The target is an ASCH domain-containing protein from Vagococcus, possibly one domain of it.

Target sequence: MTDVIDLWEDFRATSDKSLPLDFTLLQFGNTKEMANDLANLVMTGEKTATSSLVPFNDYRNRKVSEVGDCYLLMGGNKECLAFLQITKTETCSFASITPQFAKEEGDGTFERWLEIHQAYYGHQMTLLGESLQPETKLHCEWFNVIHDLRN

Starting nanobody, with residues numbered sequentially along the chain: QVQLVETGGGLVQTGGSLRLSCKASGRTISTYAMGWFRQAPGKERDFVAKISWDGSKTTYADSVKGRFTISRDNASNMVYLLMNNLKPEDTAVYYCAAGIFLRIGDGLEELYRYWGQGTQVTVSS

Computed backbone of the complex, before any changes:
């Protein structure tokens, strides 16, 4: 793996903006193929948001993003693609997700978003001994690419 | 870069207590995962304890649960390991470590990149 701390420090040193000291490494998706696909959607500007299941985050004691948090986006081969910065976060209910958010997450249509996430979040809730409900909370995050590392 | 210096090691009798300290410099530790590890002679380095960035969650190796307590003071850039009811098998060099977070899908893991030089803890019978 490339020394990602050097990449971050080099970017901070050349940026006119005040940036946080820390960042998190980020791979979308759990497989190499999904990671490549989702990363490509980010790099083309089609994916500008992501969501996660609040009860599952709580169970795993996962730190959720805050506005200003930075990520180093990796592809499925662990290549360094871009720095991202969180621009907005929101706690939403599953039932409140809109067609616009489905597009921003990169799934195209609300129908495809719903199909994928009913299956994915439904499975996660089953692992907790519960079921996915309309009022089940999601943590929604929006982000920008603030530096393209492919150059 | 963050630099880590451990203090508080020494010789103690079985059943005794020690408090290890780790002072960070160069960067504030509020941005890092923090943990303690140890290495006994002729053995690999073992996990001892880790603490979340805000101090709200702690994780311990089974061998030290109930006896050791990790804490952090982000304002003073310090991490601590309180070791009670020490046993001869706790004898080791203890290392403070700082890492970055790795997010894969819905998972979050720690990658420990920075290490102190260690402090010796010796527990005599």
């Amino acid at each position: 793996m490339t020394d990602v701390i050097d990449l971050w420090e080099d970017f901070r040193a050349t940026s006119d903006k005040s940036l946080p000291l820390d960042f998190t490494l980020l791979q979308f998706g759990n497989t190499k193929e999904m990671a490549n696909d989702l990363a490509n959607l980010v790099m083309t500007g089609e994916k500008t948001a992501t969501s996660s299941l609040v009860p599952f985050n709580d169970y795993r004691n996962r730190k959720v993003s805050e506005v200003g948090d930075c990520y180093l986006l990796m592809g499925g081969n662990k290549e360094c693609l871009a720095f991202l910065q969180i621009t907005k976060t929101e706690t939403c209910s599953f039932a409140s997700i809109t067609p616009q958010f489905a597009k921003e997450e990169g799934d195209g249509t609300f129908e495809r978003w719903l199909e994928i996430h009913q299956a994915y979040y439904g499975h996660q809730m089953t692992l907790l001994g519960e079921s996915l409900q309309p009022e089940t909370k999601l943590h929604c995050e929006w982000f920008n690419v603030i530096h393209d590392l492919r150059n | 870069q963050v630099q880590l210096v451990e203090t508080g090691g020494g010789l103690v009798q079985t059943g005794g207590s020690l408090r290890l300290s780790c002072k960070a410099s160069g960067r504030t530790i509020s941005t890092y995962a923090m943990g303690w590890f140890r290495q006994a002679p002729g053995k690999e380095r073992d996990f001892v304890a880790k603490i979340s960035w805000d101090g709200s969650k702690t994780t311990y190796a089974d061998s030290v649960k109930g006896r050791f307590t990790i804490s952090r003071d982000n304002a003073s850039n310090m991490v601590y390991l309180l070791m009670n009811n020490l046993k001869p098998e706790d004898t080791a060099v203890y290392y403070c470590a700082a890492g970055i977070f790795l997010r894969i899908g819905d998972g979050l893991e720690e990658l420990y990149r920075y290490w102190g030089q260690g402090t010796q803890v010796t527990v005599s019978s």

No laboratory measurements stand behind this text: the structures and the effects on binding are all computed predictions.

## K57N with L102I

Problem: The parent is the starting nanobody. One variant carries two mutations, K57N in CDR2 and L102I in CDR3. How does the pair affect predicted affinity?

Solution: Predicted affinity is essentially unchanged, so the parent stays. Binder Lys57 only grazes target Asn61, and Asn57 makes no steady contact at all. At position 102, leucine and isoleucine both rest against target Leu25. The two are nonpolar and equal in size, which probably explains why little changes there.

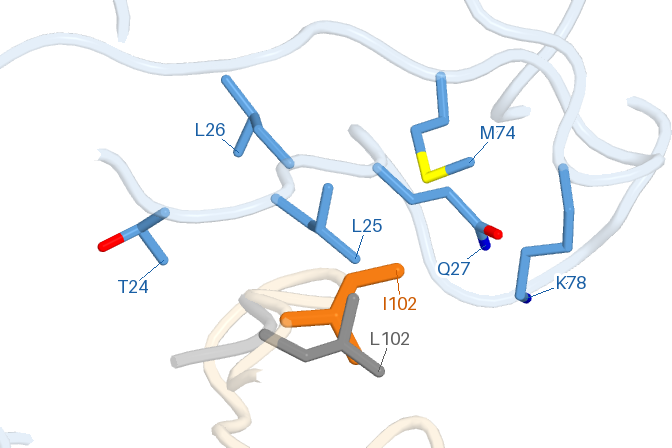
Close-up of L102I, with the old side chain in gray, the new one in orange and target residues, including Leu25, Met74 and Lys78, in blue. Dashes in these pictures mark polar contacts in a single prediction; the description keeps to bonds found in a majority of the models.

## T31N with L102M

Problem: The next variant joins T31N in CDR1 to L102M in CDR3. Does the modelled interaction gain or lose?

Solution: It gets stronger, and this variant becomes the parent. Binder Thr31 sits against target Asp22, while Asn31 touches it only lightly in this model. Met102 keeps the contact with target Leu25 and adds one with target Met74. The longer nonpolar side chain may therefore help, but the mutations arrive together and their shares cannot be separated.

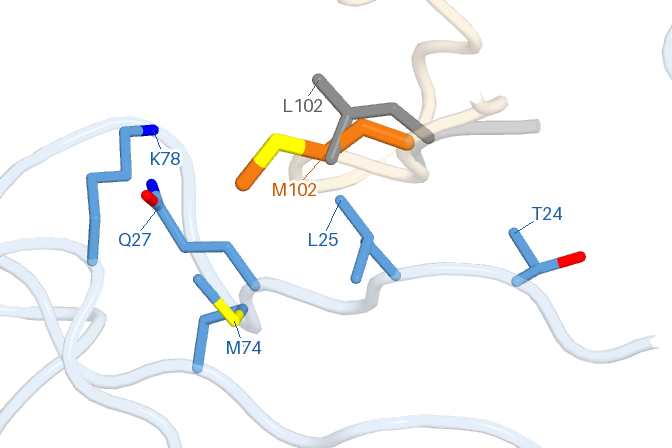
Close-up of L102M beside target residues Leu25, Gln27 and Met74.

## F101L

Problem: Position 101, in CDR3, changes from one nonpolar residue to another: F101L. What happens to predicted affinity?

Solution: The mutation is expected to enhance affinity, and Leu101 enters the parent. The listed contacts do not say why. Before and after, the binder's residue 101 pairs backbone to backbone with target Leu25, and no side-chain contact is seen to change.

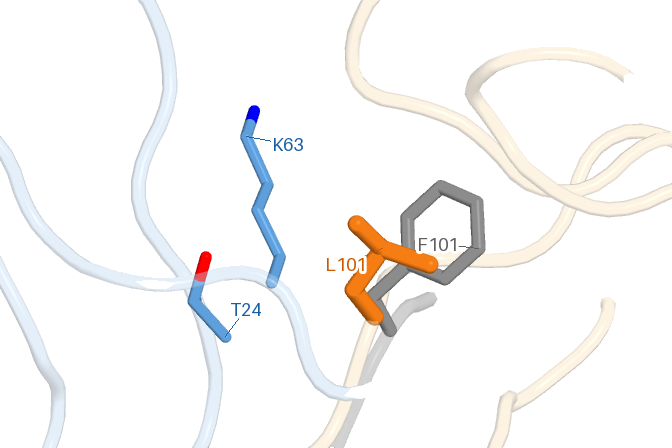
Close-up of F101L, with target residues Thr24 and Lys63.

## I104L

Problem: In the same loop, I104L swaps one branched nonpolar side chain for another of equal size. Is the swap neutral?

Solution: No, the modelled interaction gets stronger, and Leu104 is carried forward. Both side chains pack against target Gln27, so the direct contact looks alike. The differences lie nearby: binder Ile100 now meets target Phe23, and the backbone of binder Gly105 hydrogen-bonds to target Arg62. These added contacts may account for the gain.

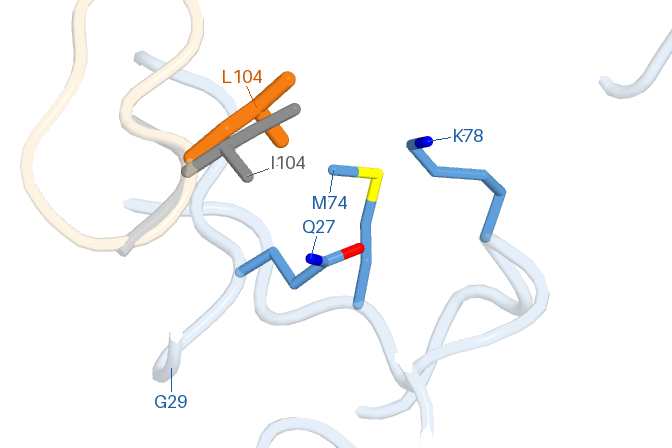
Close-up of I104L, with target residues Gln27, Gly29, Met74 and Lys78.

## L101Y with D106T

Problem: Two CDR3 positions change at once, L101Y and D106T. The second removes a negative charge. What is the combined effect?

Solution: The variant is predicted to bind about as well as the parent, which is kept. Tyr101 retains the backbone pairing with target Leu25. Asp106 contacts target Asn30, Phe56 and Gln124; Thr106 still reaches all three and adds Arg60 and Tyr120. Threonine is small and polar, which may be why it can stand in here. Elsewhere, binder Arg103 loses a hydrogen bond to target Ser65.

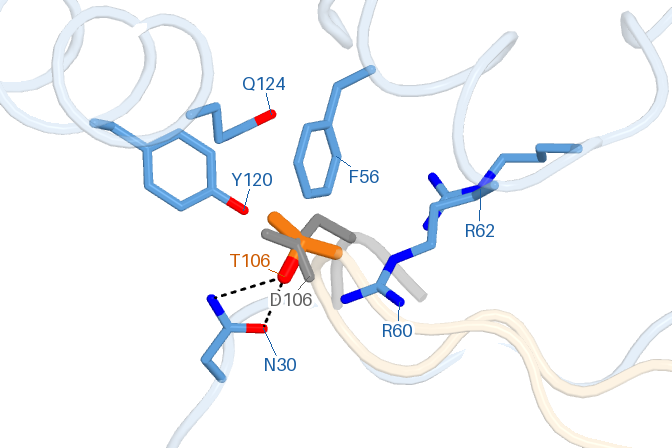
Close-up of D106T, with target residues Asn30, Phe56, Arg60, Tyr120 and Gln124.

## D106Y

Problem: Position 106 is tested again, now alone, with D106Y. Can an aromatic residue take the place of aspartate?

Solution: This mutation is expected to reduce affinity greatly, and Asp106 remains. In the parent, its backbone hydrogen-bonds to target Asn30, while its side chain hydrogen-bonds to target Gln124 and lies against Phe56. The model gives no trustworthy placement for Tyr106, so new contacts cannot be compared. Tyrosine is far bulkier than aspartate or threonine, and size is a likely part of the trouble.

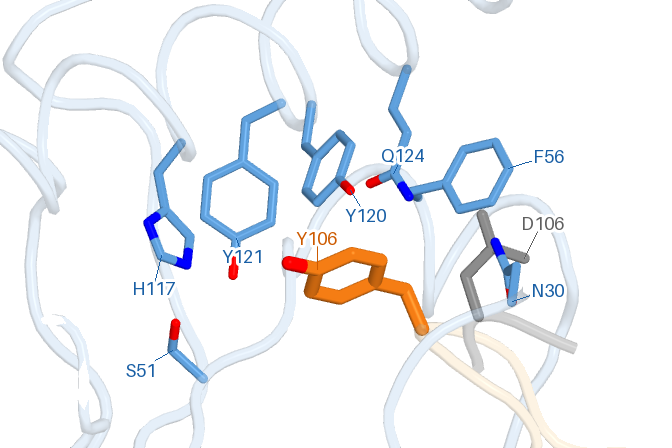
Close-up of D106Y, with target residues Asn30, Phe56, Tyr120 and Gln124.

## M102I with G107S

Problem: M102I and G107S are made together in CDR3. What do they do to the modelled interaction?

Solution: It gets much weaker, so the parent stands. Ile102 still packs against target Leu25, and Ser107 merely brushes target Arg60, where Gly107 has no steady contact. The clearer change is in CDR1: binder Arg27 loses its salt bridge with target Asp22 and its contact with Leu21, moving onto Ile5. Losing that opposite-charge pair may contribute, but neither mutation can be singled out.

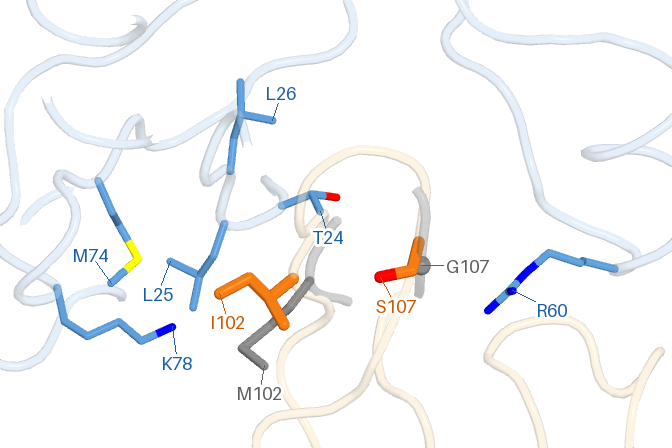
Close-up of M102I and G107S, with target residues Leu25, Arg60 and Met74.

## W53D with L101F

Problem: W53D in CDR2 exchanges a large aromatic residue for a small charged one, while L101F restores the starting residue in CDR3. How does the variant fare?

Solution: Predicted affinity drops sharply, and the parent keeps both of its residues. Parent Trp53 packs on target Lys63 and hydrogen-bonds to the backbone of target Asn61. Neither new side chain is placed reliably, so the contacts cannot apportion the loss. Aspartate does lack tryptophan's broad aromatic surface, a plausible part of the cost.

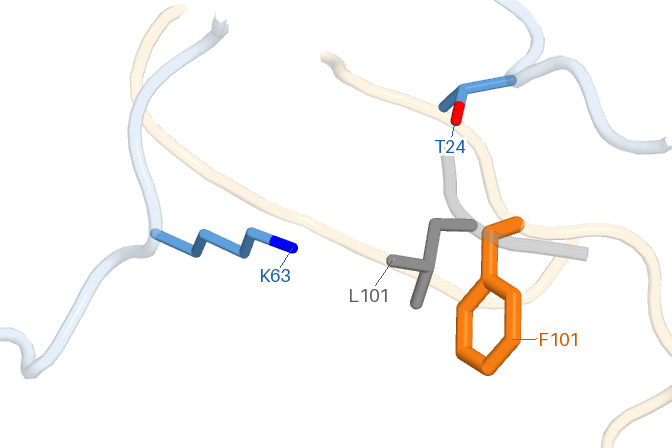
Close-up of L101F, with target residues Thr24 and Lys63.

## G105A

Problem: G105A adds a single methyl group in CDR3. Does so small a change matter?

Solution: It does: the mutation is expected to reduce affinity, though not drastically, and Gly105 is kept. Gly105 pairs through its backbone with target Gln27 and Gly29 and hydrogen-bonds to Arg62. Ala105 loses these bonds, packing instead on target Gly29 and Asn30 with a backbone hydrogen bond to Tyr120. Binder Leu104 also leaves target Gln27. Probably even a methyl group takes up space that this close backbone pairing needs.

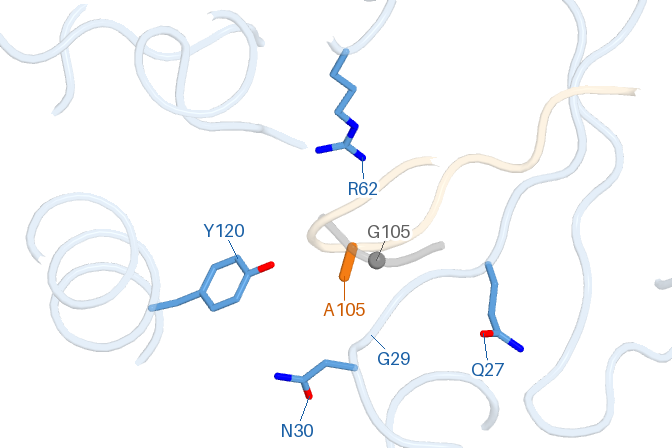
Close-up of G105A, with target residues Gln27, Gly29, Asn30, Arg62 and Tyr120.

## M102I with E110V

Problem: M102I returns, this time with E110V, which replaces a charged CDR3 residue with a nonpolar one. What is the result?

Solution: The modelled interaction gets much weaker, and nothing is carried forward. Position 110 has no steady target contact in either form, and residue 102 stays against target Leu25. Binder Arg27 trades its salt bridge with target Asp22 for one with Asp6, and both Arg27 and Tyr32 of the binder now meet target Ile5. These exchanges do not clearly explain so large a loss, nor which mutation causes it.

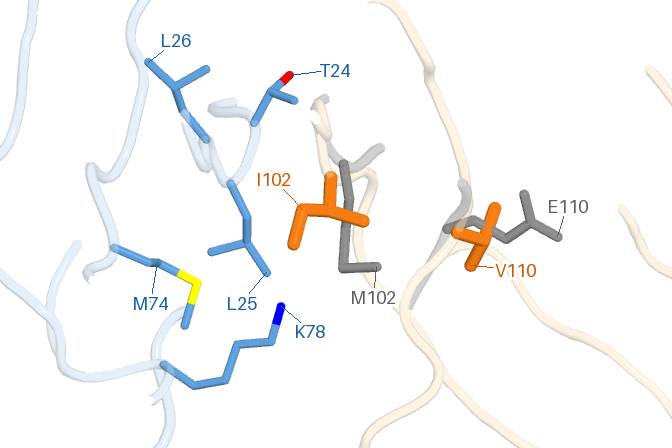
Close-up of M102I and E110V, with target residues Leu25, Met74 and Lys78.

## N31R

Problem: N31R places a positive charge in CDR1, facing an acidic patch of the target. Does the charge pay off?

Solution: Not in the prediction: affinity is expected to fall greatly, and Asn31 stays. The parent's Asn31 hydrogen-bonds to target Asp22. Arg31 forms salt bridges with target Glu9 and Asp22 and packs on Ile5 and Leu21, yet the whole binder shifts. Binder Arg27 loses its own salt bridge with Glu9 and turns to Asp3. Two positive side chains may be competing for the same acidic residues.

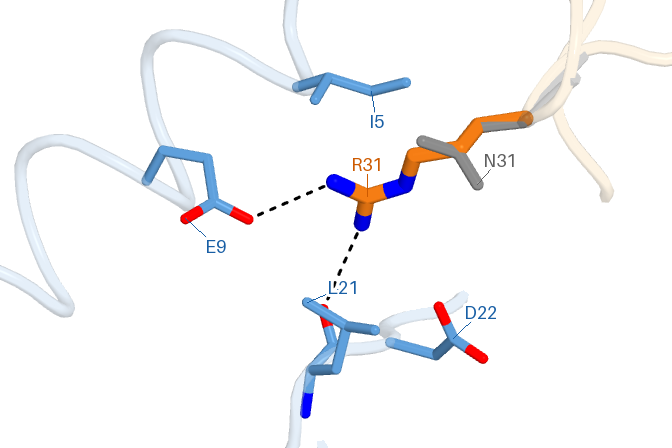
Close-up of N31R, the old binder laid onto the new placement, with target residues Ile5, Glu9, Leu21 and Asp22.

## I100L with M102I

Problem: Two nonpolar swaps are combined in CDR3, I100L and M102I. Do they preserve the interaction?

Solution: They do not; predicted affinity falls far below the parent's, which is retained. Ile100 packs on target Ile5 and Phe23, whereas Leu100 packs on Leu25. Ile102 keeps Leu25 and adds target Lys78. The binder shifts as a whole, and its Arg27 swaps target Asp22 for Asp3. The altered nonpolar contacts may matter, but this pair cannot show which mutation does the harm.

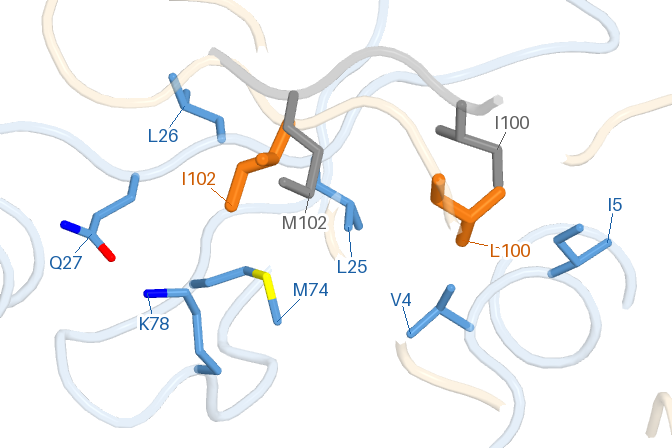
Close-up of I100L and M102I, with target residues Ile5, Leu25, Met74 and Lys78.

## M102I with L111E

Problem: M102I is now paired with L111E, which puts a negative charge near the target's Lys78. Is the result a gain?

Solution: No, the variant is expected to reduce affinity, and the parent remains. Glu111 does form a salt bridge with target Lys78, but Leu111's packing on target Leu25 is gone. Binder Tyr32 also loses its contacts with target Asp22. A new charge pair apparently does not repay these losses, though M102I may share the blame.

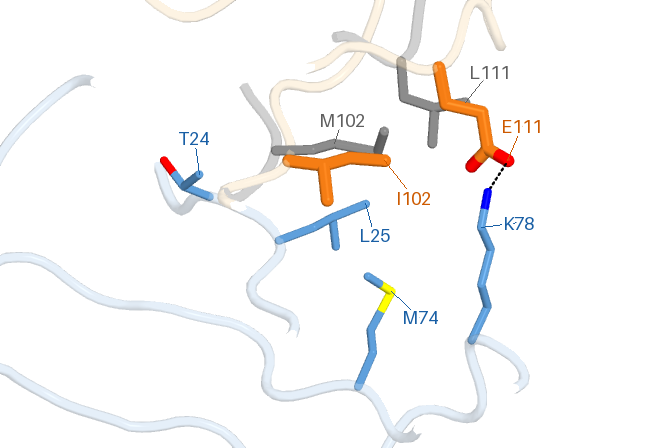
Close-up of M102I and L111E, with target residues Leu25, Met74 and Lys78.

## T28A

Problem: T28A removes a hydroxyl group from CDR1. Does the target notice?

Solution: Hardly; predicted affinity holds steady, and the parent is left as it is. Neither Thr28 nor Ala28 has a steady target contact, which fits the flat result. A salt bridge appears between binder Asp106 and target Arg60, with no overall benefit predicted.

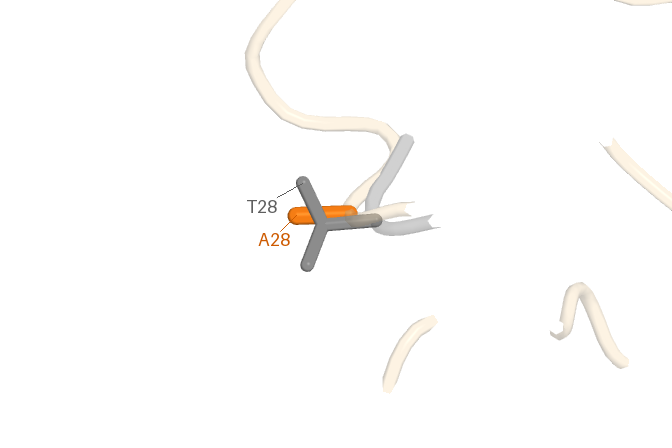
Close-up of T28A, where no target residue is close enough to be drawn.

## I100L

Problem: I100L is now made alone. Leucine and isoleucine have the same size and polarity, so does the exchange matter?

Solution: It matters a great deal: the modelled interaction gets much weaker, and Ile100 stays. Leu100 keeps target Ile5 but exchanges Phe23 for Leu25. The binder shifts, and its Arg27 leaves target Asp22 for Asp6. With size and polarity equal, the different branching of the side chain is the likely cause. This mutation alone is enough for a large predicted loss.

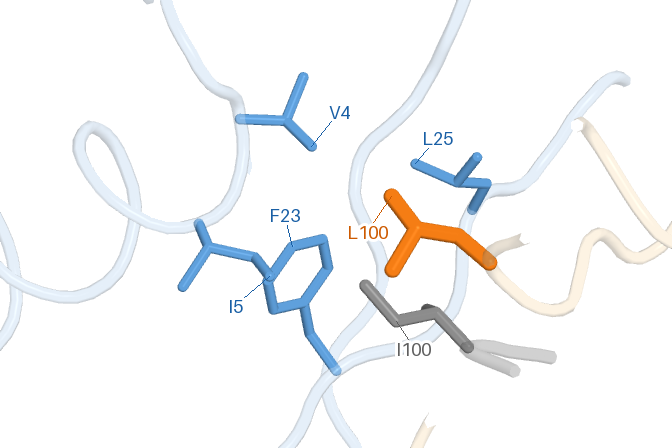
Close-up of I100L, with target residues Ile5, Phe23 and Leu25.

## D54H with G105F

Problem: D54H in CDR2 is combined with G105F in CDR3. What becomes of the interaction?

Solution: Predicted affinity is greatly reduced, and the parent is unchanged. Its Asp54 hydrogen-bonds to target Asn61, and its Gly105 pairs with the backbone of target Gln27 and Gly29. The model cannot place either replacement with confidence. Phenylalanine is much larger than glycine, so crowding at 105 is a reasonable suspicion, but the share due to D54H is unknown.

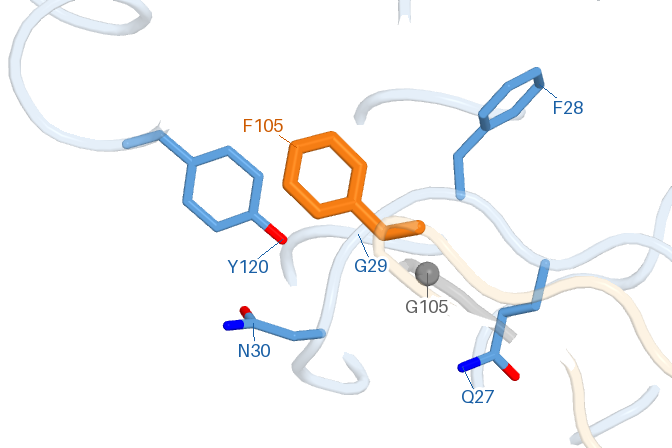
Close-up of G105F, with target residues Gln27, Gly29, Asn30 and Tyr120.

## The final design

The best design overall is the last parent, carrying T31N, F101L, L102M and I104L. Its predicted affinity is far better than that of the starting nanobody.

Final sequence: QVQLVETGGGLVQTGGSLRLSCKASGRTISNYAMGWFRQAPGKERDFVAKISWDGSKTTYADSVKGRFTISRDNASNMVYLLMNNLKPEDTAVYYCAAGILMRLGDGLEELYRYWGQGTQVTVSS

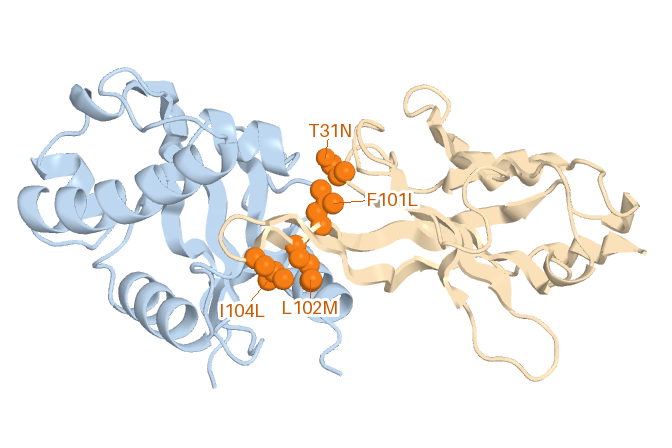
The whole final complex, with the target in pale blue, the binder in pale orange and the side chains that differ from the start as orange spheres.

## What this target wants from a binder

The predictions favor a CDR3 that lays its backbone along target residues Leu25 to Gly29. Position 105 should stay glycine, since alanine alone already costs predicted affinity. Position 100 calls for isoleucine, and leucine is a poor substitute. Leucine is favored at 104, and at 101 it improves on phenylalanine, while tyrosine appears tolerated there. Methionine looks suitable at 102, although it is never tested alone.

Position 106 needs a compact polar residue: aspartate serves, threonine seems acceptable, and tyrosine should be avoided. At 111, a nonpolar residue facing target Leu25 looks safer than a charged one, with the doubt that comes from a paired test.

In CDR1, Arg27 already answers the acidic residues Glu9 and Asp22, so a small polar asparagine at 31 is preferred to a second arginine. In CDR2, Trp53 and Asp54 hold the region around target Asn61 and are best kept, though neither is tested alone. Positions 28 and 57 offer little: changes there leave the prediction about the same.